The target is mercuric reductase from Bacillota, possibly a single domain of it.

Target sequence: MKVTLKIEGMACGMCEAHVCETIRKAVPDAKKVKASKRKGTATFVTDQSLSKDELAKAIEETGYTCTGMDVD

Starting antibody Fv, numbered sequentially along each chain: VH: QVQLQESGPGLVKPSETLSLTCSISGVSISSAVYSWIRQSPGKGLEWIGYIHNLRVTYYNPSLKSRLTISVDTSKNQFSLKITSVTAADTAVYYCASHGDSPDDENIYWGQGTPVTVSS VL: EIVLTQSPATLSVSPGGRASLSCRASQSDATDLSWYQQKPGQAPRLVIYGDFTLQTDISPRFSGSRSGTDFNLTISRMQSGDFAVYFCQQIYSFQLTFGQGTKLEIK

Modelled complex:
């Protein structure tokens, strides 16, 4: 399933890498992990069921705000 | 125009604490990433650590037990302390600020300040 | 921990020539690589980020490429201002890692 997170606070290219590493740590099977500070989004593919609250908490602990999650 | 300047003692005795300050001008300290990096003839460029969003710090694991990075927003400064220094800590020390908007890919480096650890 | 290994340590190129600098990551299949230029007495200067993207005001004579964990910086039509030390850099597992550098010198 493809997951799209809405993320605020990504101000620089290093911020994109932080978000990607946070996702990989929180979702160990995540693939095609990308973050875009211009779009304010991060996307990845996983076969695991997800807790929006747990993932948002992980993102927020690294200094960003997760404002939404869409699963396709 | 963002400018960064390192300041602090250029000579530190072994076993003492190295303490440096990075003063930022042209912009207020924000939620961006602020880094310390050092360079020595023997080790090249080595990151020391960075602070993100004024509260989340990341330290080089090989140095972590001796490091503190902190921010003073009222002075628009961030600082580095390394305790128990040895000759291996002799280097040119740089502070750096990463751009603080989605359209700013620039990295703003200080000029660098040499620090020697010697008796 | 990631290691970035640059080669060669020193590269001699005639003015007007072409330089190719190599950087190999010990692991990291999803992390972008940056290239920095450093001249004597100066702080490093970002040249390329995101594997391929030129930093503002960097000549298009510079280009980056990637094959798996092997990365290259190519400089065409070498000019006097291009002779410097070049470092590759990645972020992996919240750590910044630099390569040891390649000195690009006049032949």
């Amino acid at each position: 399933m493809k997951v799209t997170l809405k993320i605020e606070g990504m101000a620089c290219g290093m911020c994109e890498a932080h978000v990607c590493e946070t996702i990989r740590k929180a979702v160990p099977d995540a693939k095609k992990v990308k973050a875009s500070k211009r779009k304010g989004t991060a996307t990845f593919v996983t076969d695991q069921s997800l807790s929006k609250d747990e993932l948002a908490k992980a993102i927020e602990e690294t200094g960003y705000t997760c404002t939404g999650m869409d699963v396709d | 125009q963002v400018q960064l300047q390192e300041s602090g003692p250029g000579l530190v005795k072994p076993s003492e604490t190295l303490s440096l300050t990075c003063s930022i001008s042209g912009v207020s300290i924000s939620s961006a990433v602020y880094s310390w990096i050092r360079q020595s003839p023997g080790k090249g460029l080595e990151w020391i650590g960075y602070i993100h969003n004024l509260r989340v710090t990341y330290y080089n694991p090989s140095l972590k037990s001796r490091l503190t990075i902190s921010v003073d927003t009222s002075k628009n400064q961030f600082s580095l302390k390394i305790t128990s220094v040895t000759a291996a800590d002799t280097a040119v020390y740089y502070c750096a600020s990463h751009g603080d908007s989605p359209d700013d890919e620039n990295i703003y480096w200080g000029q660098g300040t040499p620090v020697t650890v010697s008796s | 921990e990631i290691v970035l290994t640059q080669s060669p340590a020193t590269l001699s190129v005639s003015p007007g020539g072409r330089a190719s600098l190599s950087c190999r990551a010990s692991q990291s299949d999803a992390t972008d690589l940056s290239w920095y230029q450093q001249k004597p007495g100066q702080a490093p200067r970002l040249v390329i980020y995101g594997d391929f993207t030129l930093q503002t005001d960097i000549s298009p004579r510079f280009s980056g490429s990637r094959s798996g964990t092997d990365f290259n910086l190519t400089i065409s039509r070498m000019q006097s201002g291009d002779f410097a030390v070049y470092f590759c850099q990645q972020i992996y597992s919240f750590q910044l890692t630099f390569g040891q550098g390649t000195k690009l010198e006049i032949k």

All structures and effects on binding described here come from computation, not from experiment.

## Design 1

VL T31->I replaces a residue grazing target E21, and VL L96->M one resting against target M14. The design is predicted to bind about as well as the parent sequence, which is retained. I31 brushes E21 and R24, while M96 still meets M14, so the interface changes little.

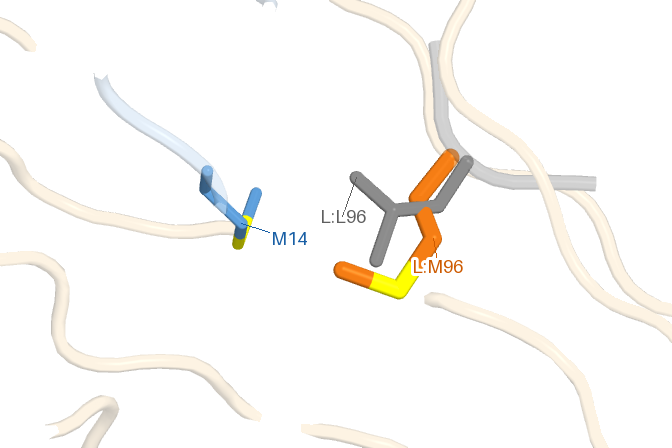
VL L96->M beside target M14, with the old side chain gray, the new one orange and target residues blue. In every panel, a dashed line is a polar contact in that particular model; some don't hold up in repeat predictions, and the text doesn't count them.

## Design 2

VH V33->F and VL L96->V alter residues lying against target M14, and VH P102->I one against target K37. The predicted effect is favorable, and this becomes the parent sequence.

F33 spreads across target C12, M14, C15 and H18. I102 contacts K37 and R38, with a backbone hydrogen bond to K37, while V96 only skims M14. An aromatic face suits sulfur-containing side chains and histidine, which may outweigh the lost hydrogen bonds from VH N53 and S101, though no replacement is tested alone.

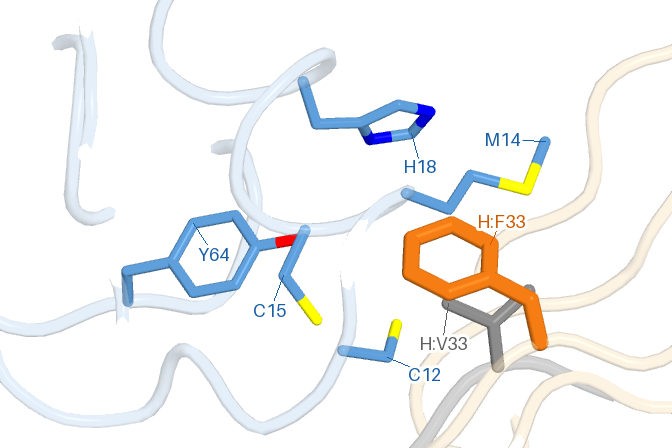
VH V33->F with target C12, M14, C15, H18 and Y64.

## Design 3

VH S101->D, VH I102->D and VL I91->K introduce charges. S101 grazes target A11 and K37, I102 contacts K37 and R38, and I91 covers M14 and A17. Together they sharply lower predicted affinity. No reliable binding geometry emerges, but burying lysine against nonpolar M14 and A17 is plausibly costly.

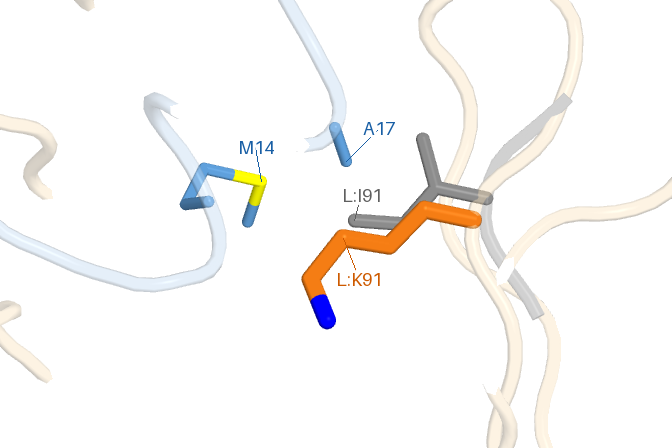
VL I91->K with target M14 and A17.

## Design 4

VL D32->K changes a residue without stable target contact, and VL F94->T removes a ring lying against target H18, E21 and T22. Predicted affinity decreases relative to the parent sequence. The binder cannot be placed with confidence, leaving the cause unresolved.

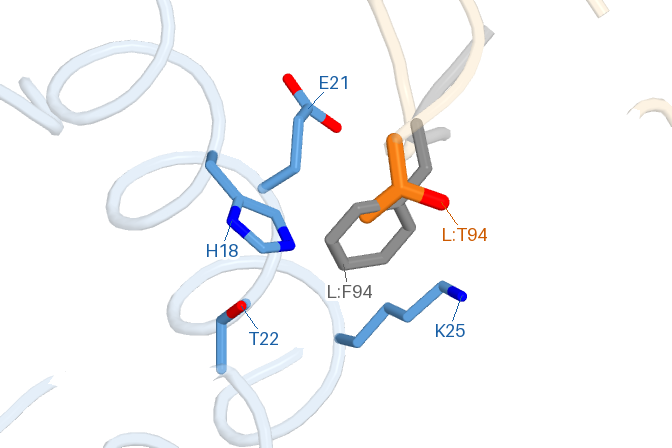
VL F94->T with target H18, E21, T22 and K25.

## Design 5

VH F33->L alters the ring over target C12, M14, C15 and H18. VH Y58->K replaces another neighbor of H18, and VL Y92->R a residue just reaching target E21. This binder is predicted to underperform the parent sequence. Its placement is uncertain, though losing aromatic surface around H18 may contribute.

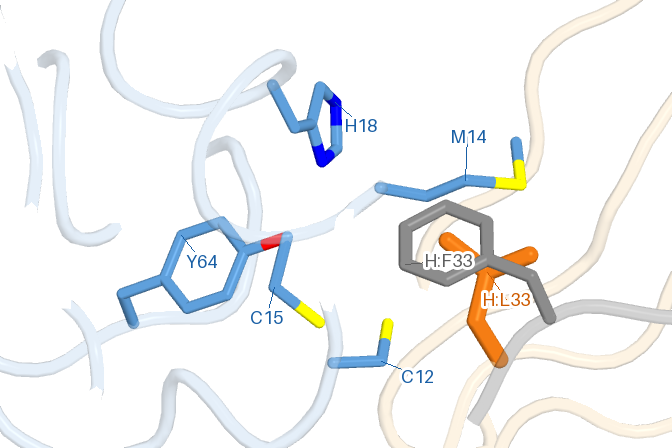
VH F33->L with target C12, M14, C15, H18 and Y64.

## Design 6

VH F33->D puts a carboxylate where the ring covers target M14 and its neighbors, while VH R55->H changes a residue grazing target G63. The computed effect is strongly unfavorable. No dependable complex is obtained, but this largely nonpolar patch probably cannot repay the cost of stripping water from aspartate.

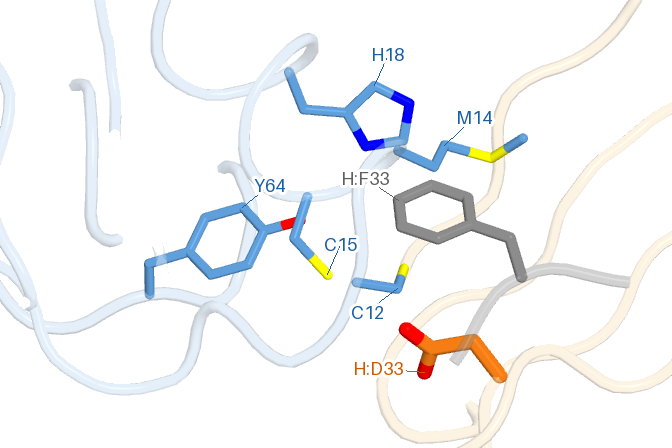
VH F33->D with target C12, M14, C15, H18 and Y64.

## Design 7

VH Y50->N replaces a tyrosine that contacts target M14 and hydrogen-bonds to H18. It comes with VL A30->S, at the fringe of target R24, and VL S93->A, whose backbone bonds to target E21. These replacements lower predicted affinity.

The VL contacts persist, but N50 hardly reaches M14 or H18, suggesting that asparagine is too short. VH H52 also loses its hydrogen bond to target Y64, and VH I102 its close fit against K37.

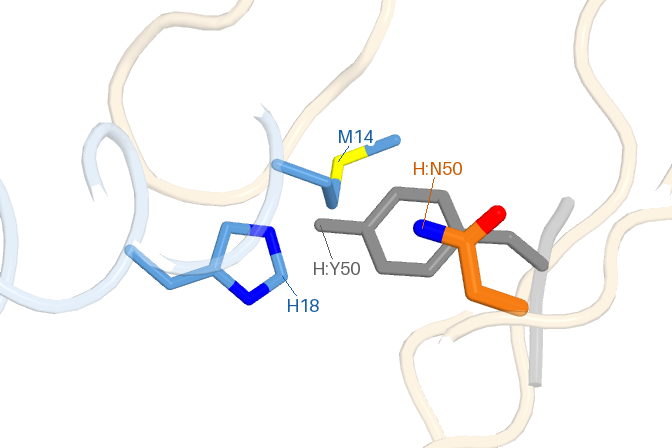
VH Y50->N with target M14 and H18.

## Design 8

VH F33->V restores the original residue over the target M14 patch, VH S101->D adds charge near target A11 and K37, and VL F94->I removes the ring beside target H18, E21 and T22. Modelled affinity falls below that of the parent sequence. With no trustworthy geometry, reduced coverage around H18 is only a possible explanation.

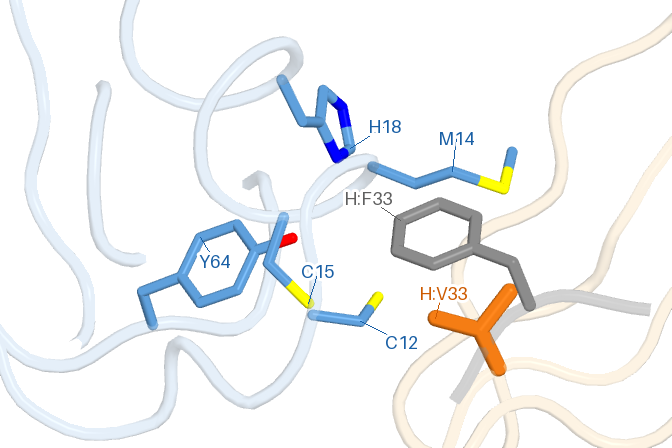
VH F33->V with target C12, M14, C15, H18 and Y64.

## Design 9

VL D29->Y enlarges a residue grazing target R24, and VL S93->Y one whose backbone bonds to target E21. The design is expected to bind less well than the parent sequence. Both tyrosines lie against R24 and the E21 bond survives, so the contacts do not explain the decline.

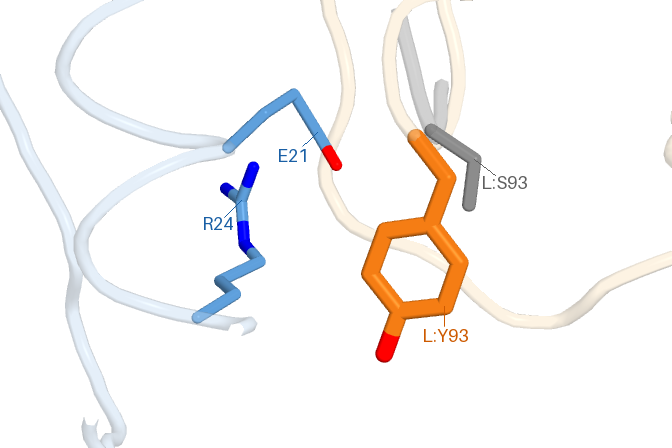
VL S93->Y with target E21 and R24.

## Design 10

VH Y58->F removes a hydroxyl from a neighbor of target H18, VH D103->Q neutralizes the salt-bridge partner of target R38, and VL F94->V shrinks the residue against target H18, E21 and T22. The predicted effect is markedly unfavorable. The binding arrangement is uncertain, and the lost charge pair is just one candidate cause.

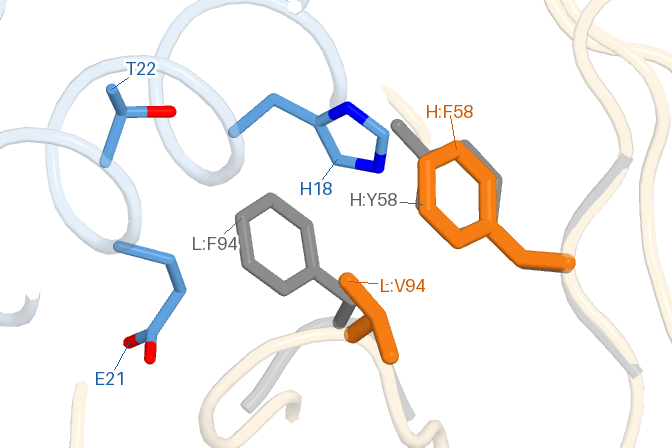
VL F94->V and VH Y58->F, laid onto the parent's pose, with target H18, E21 and T22.

## Design 11

VH I102->P restores proline beside target K37 and R38. VL I91->Y replaces a residue covering target M14 and A17, and VL V96->Y one skimming M14. This combination raises predicted affinity and becomes the parent sequence.

Y91 contacts M14, A17 and E21, Y96 settles against M14, and P102 keeps the K37 contacts. VH N53 and S101 regain backbone partners at target G63 and A11, and VH V56 meets T62. A fuller aromatic enclosure of the methionine is a likely contributor.

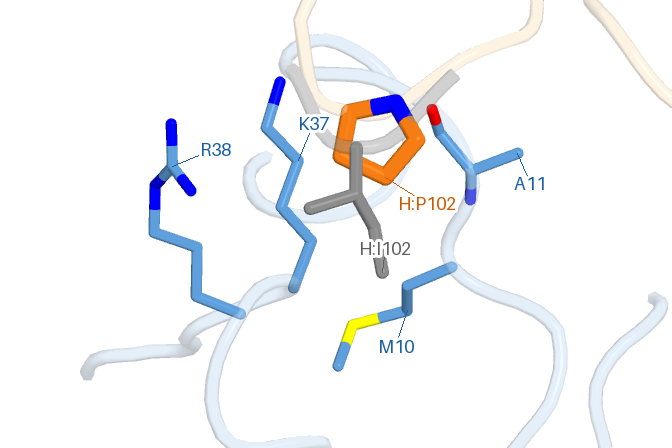
VH I102->P with target M10, A11, K37 and R38.

## Design 12

VH H98->N replaces a ring touching target M14, while VL D32->K reverses a charge with no lasting target contact. Predicted affinity decreases relative to the parent sequence. N98 only brushes C12 and M14, K32 finds no partner, and VH S101 loses its bond to A11. A looser fit around M14 may be responsible, although D32->K also appeared in the weaker design 4.

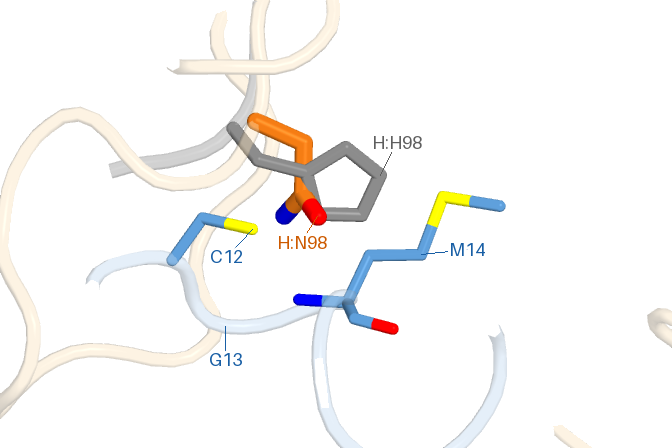
VH H98->N with target C12, G13 and M14.

## Design 13

VL F94->T replaces the ring against target H18, E21, T22 and K25, and VL Q95->P changes its neighbor, which has no stable target contact. This binder is predicted to far outperform the parent sequence and takes its place.

T94 hydrogen-bonds to E21 through both backbone and side chain. VL Y92 gains hydrogen bonds to target R24, and VH Y50 bonds to H18 as VH Y58 lets go; the VH S101 bond to A11 is lost. P95 still makes no steady contact but may stiffen the loop in a suitable shape. Since F94->T also appeared in design 4, its value probably depends on its surroundings.

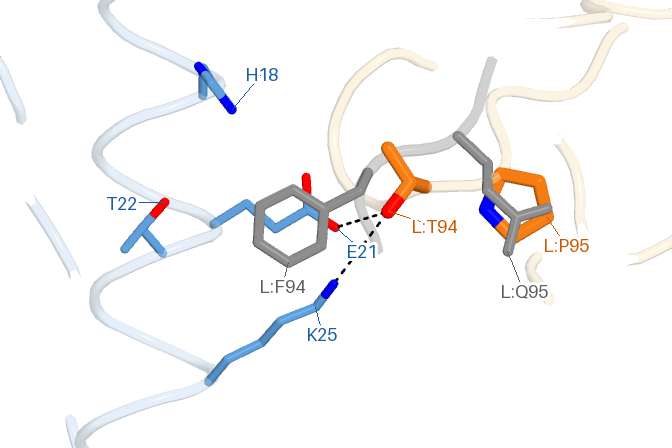
VL F94->T and Q95->P with target H18, E21, T22 and K25.

## Design 14

VH Y50->W alters the hydrogen-bond partner of target H18, VH V56->N a nonpolar contact with target T62, and VL Y92->I the residue bonded to target R24. The computed effect is strongly unfavorable. No convincing complex forms in the prediction, perhaps because both tyrosine hydroxyls are gone.

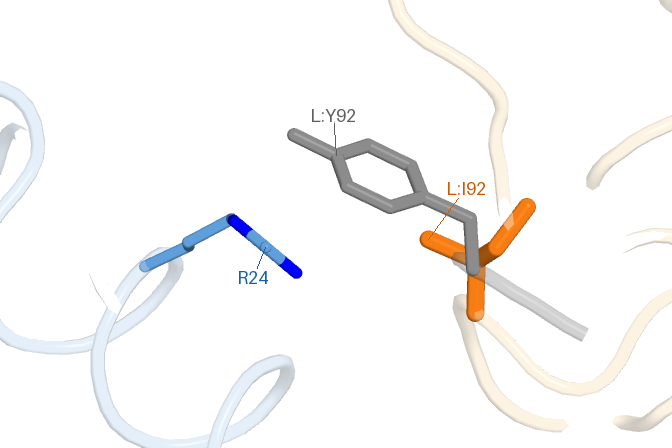
VL Y92->I with target R24.

## Design 15

VH F33->S removes the ring over target M14, C15 and H18, and VL Y92->N shortens the partner of target R24. The pair greatly lowers predicted affinity. The geometry is unresolved, but small polar side chains presumably cannot cover either surface.

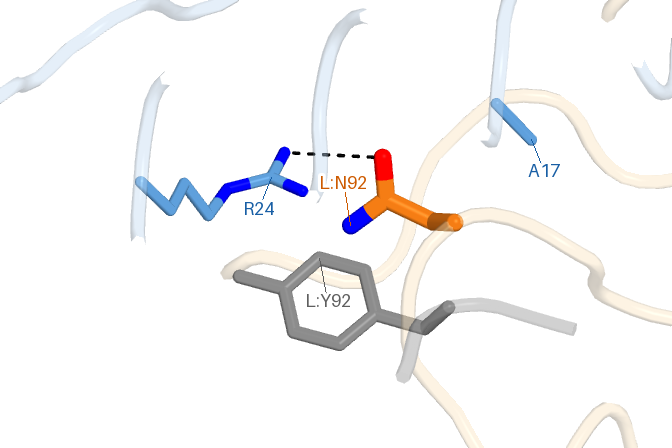
VL Y92->N with target A17 and R24.

## Design 16

VH F33->W enlarges the ring over target M14, C15 and H18. VH D100->F changes a residue without stable target contact, and VL Y91->N one covering target M14 and A17. Modelled affinity falls far below that of the parent sequence.

W33 keeps the same partners and F100 finds none. N91 retains M14 but loses A17, and VH H52 slips off G63. Poorer coverage at VL 91 or crowding by tryptophan could each contribute.

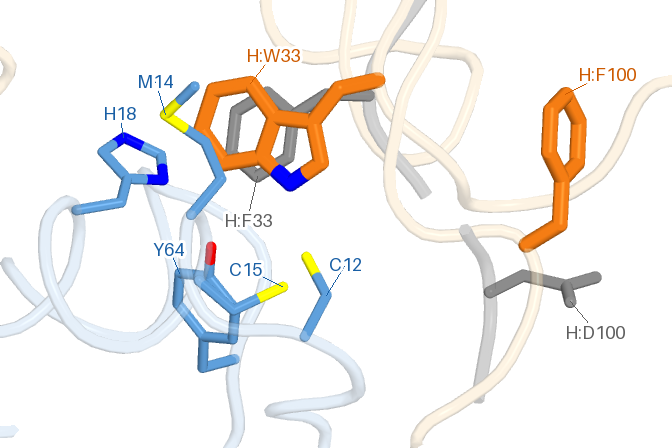
VH F33->W and D100->F with target C12, M14, C15, H18 and Y64.

## Design 17

VH F33->M replaces the ring over target M14, C15 and H18, VH N53->D a residue bonded to the target G63 backbone, and VH H98->S a contact with target C12 and M14. The design is predicted to bind far less well than the parent sequence.

The binder shifts: M33 loses C15, S98 only grazes C12, and VH H52 no longer bonds to Y64. D53 loses the G63 bond, plausibly because aspartate cannot donate to a backbone carbonyl.

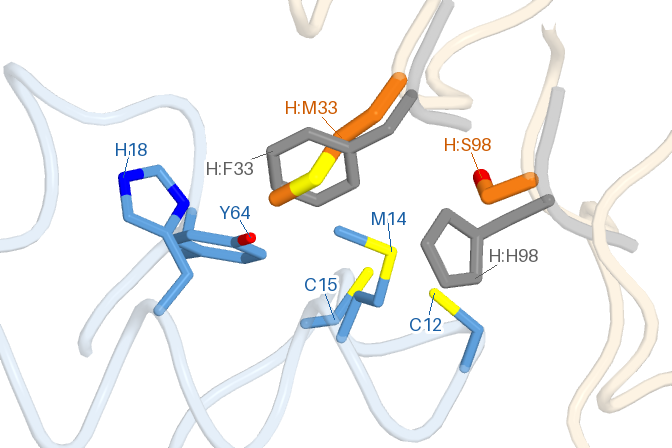
VH F33->M and H98->S with target C12, M14, C15, H18 and Y64.

## The final sequence

Design 13 is the best overall, with a confidently modelled interface and far stronger predicted binding than the start. It carries VH V33->F and VL I91->Y, F94->T, Q95->P and L96->Y.

Final sequence: VH: QVQLQESGPGLVKPSETLSLTCSISGVSISSAFYSWIRQSPGKGLEWIGYIHNLRVTYYNPSLKSRLTISVDTSKNQFSLKITSVTAADTAVYYCASHGDSPDDENIYWGQGTPVTVSS VL: EIVLTQSPATLSVSPGGRASLSCRASQSDATDLSWYQQKPGQAPRLVIYGDFTLQTDISPRFSGSRSGTDFNLTISRMQSGDFAVYFCQQYYSTPYTFGQGTKLEIK

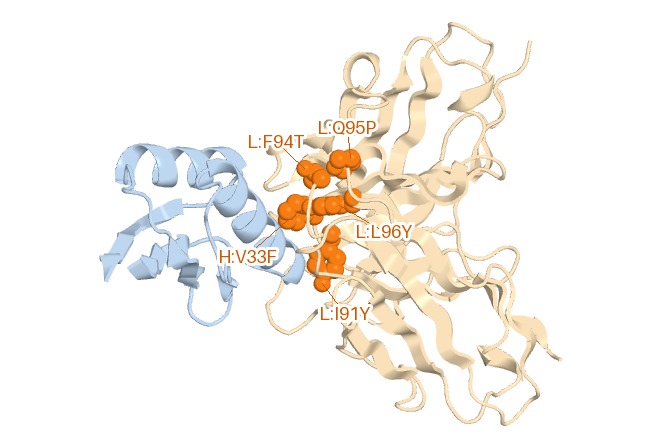
The final complex, with the target pale blue, the binder pale orange and side chains that differ from the start as orange spheres.

The predictions favor a ring-lined pocket for target M14, built from VH F33, W47 and H98 with VL Y91 and Y96. Around it they favor well-matched polar partners: VH Y50 for target H18, VL T94 alongside P95 for E21, VL Y92 for R24, and VH E105 for K37. VH H52, N53 and V56 hold target T62 through Y64 with hydrogen bonds and nonpolar contact.

They disfavor charged or small polar residues in the pocket, departures from phenylalanine at VH 33, loss of the tyrosines at VH 50 and VL 92, and added bulk at VL 29 and 93. Because replacements always came in combination, these preferences remain inferences.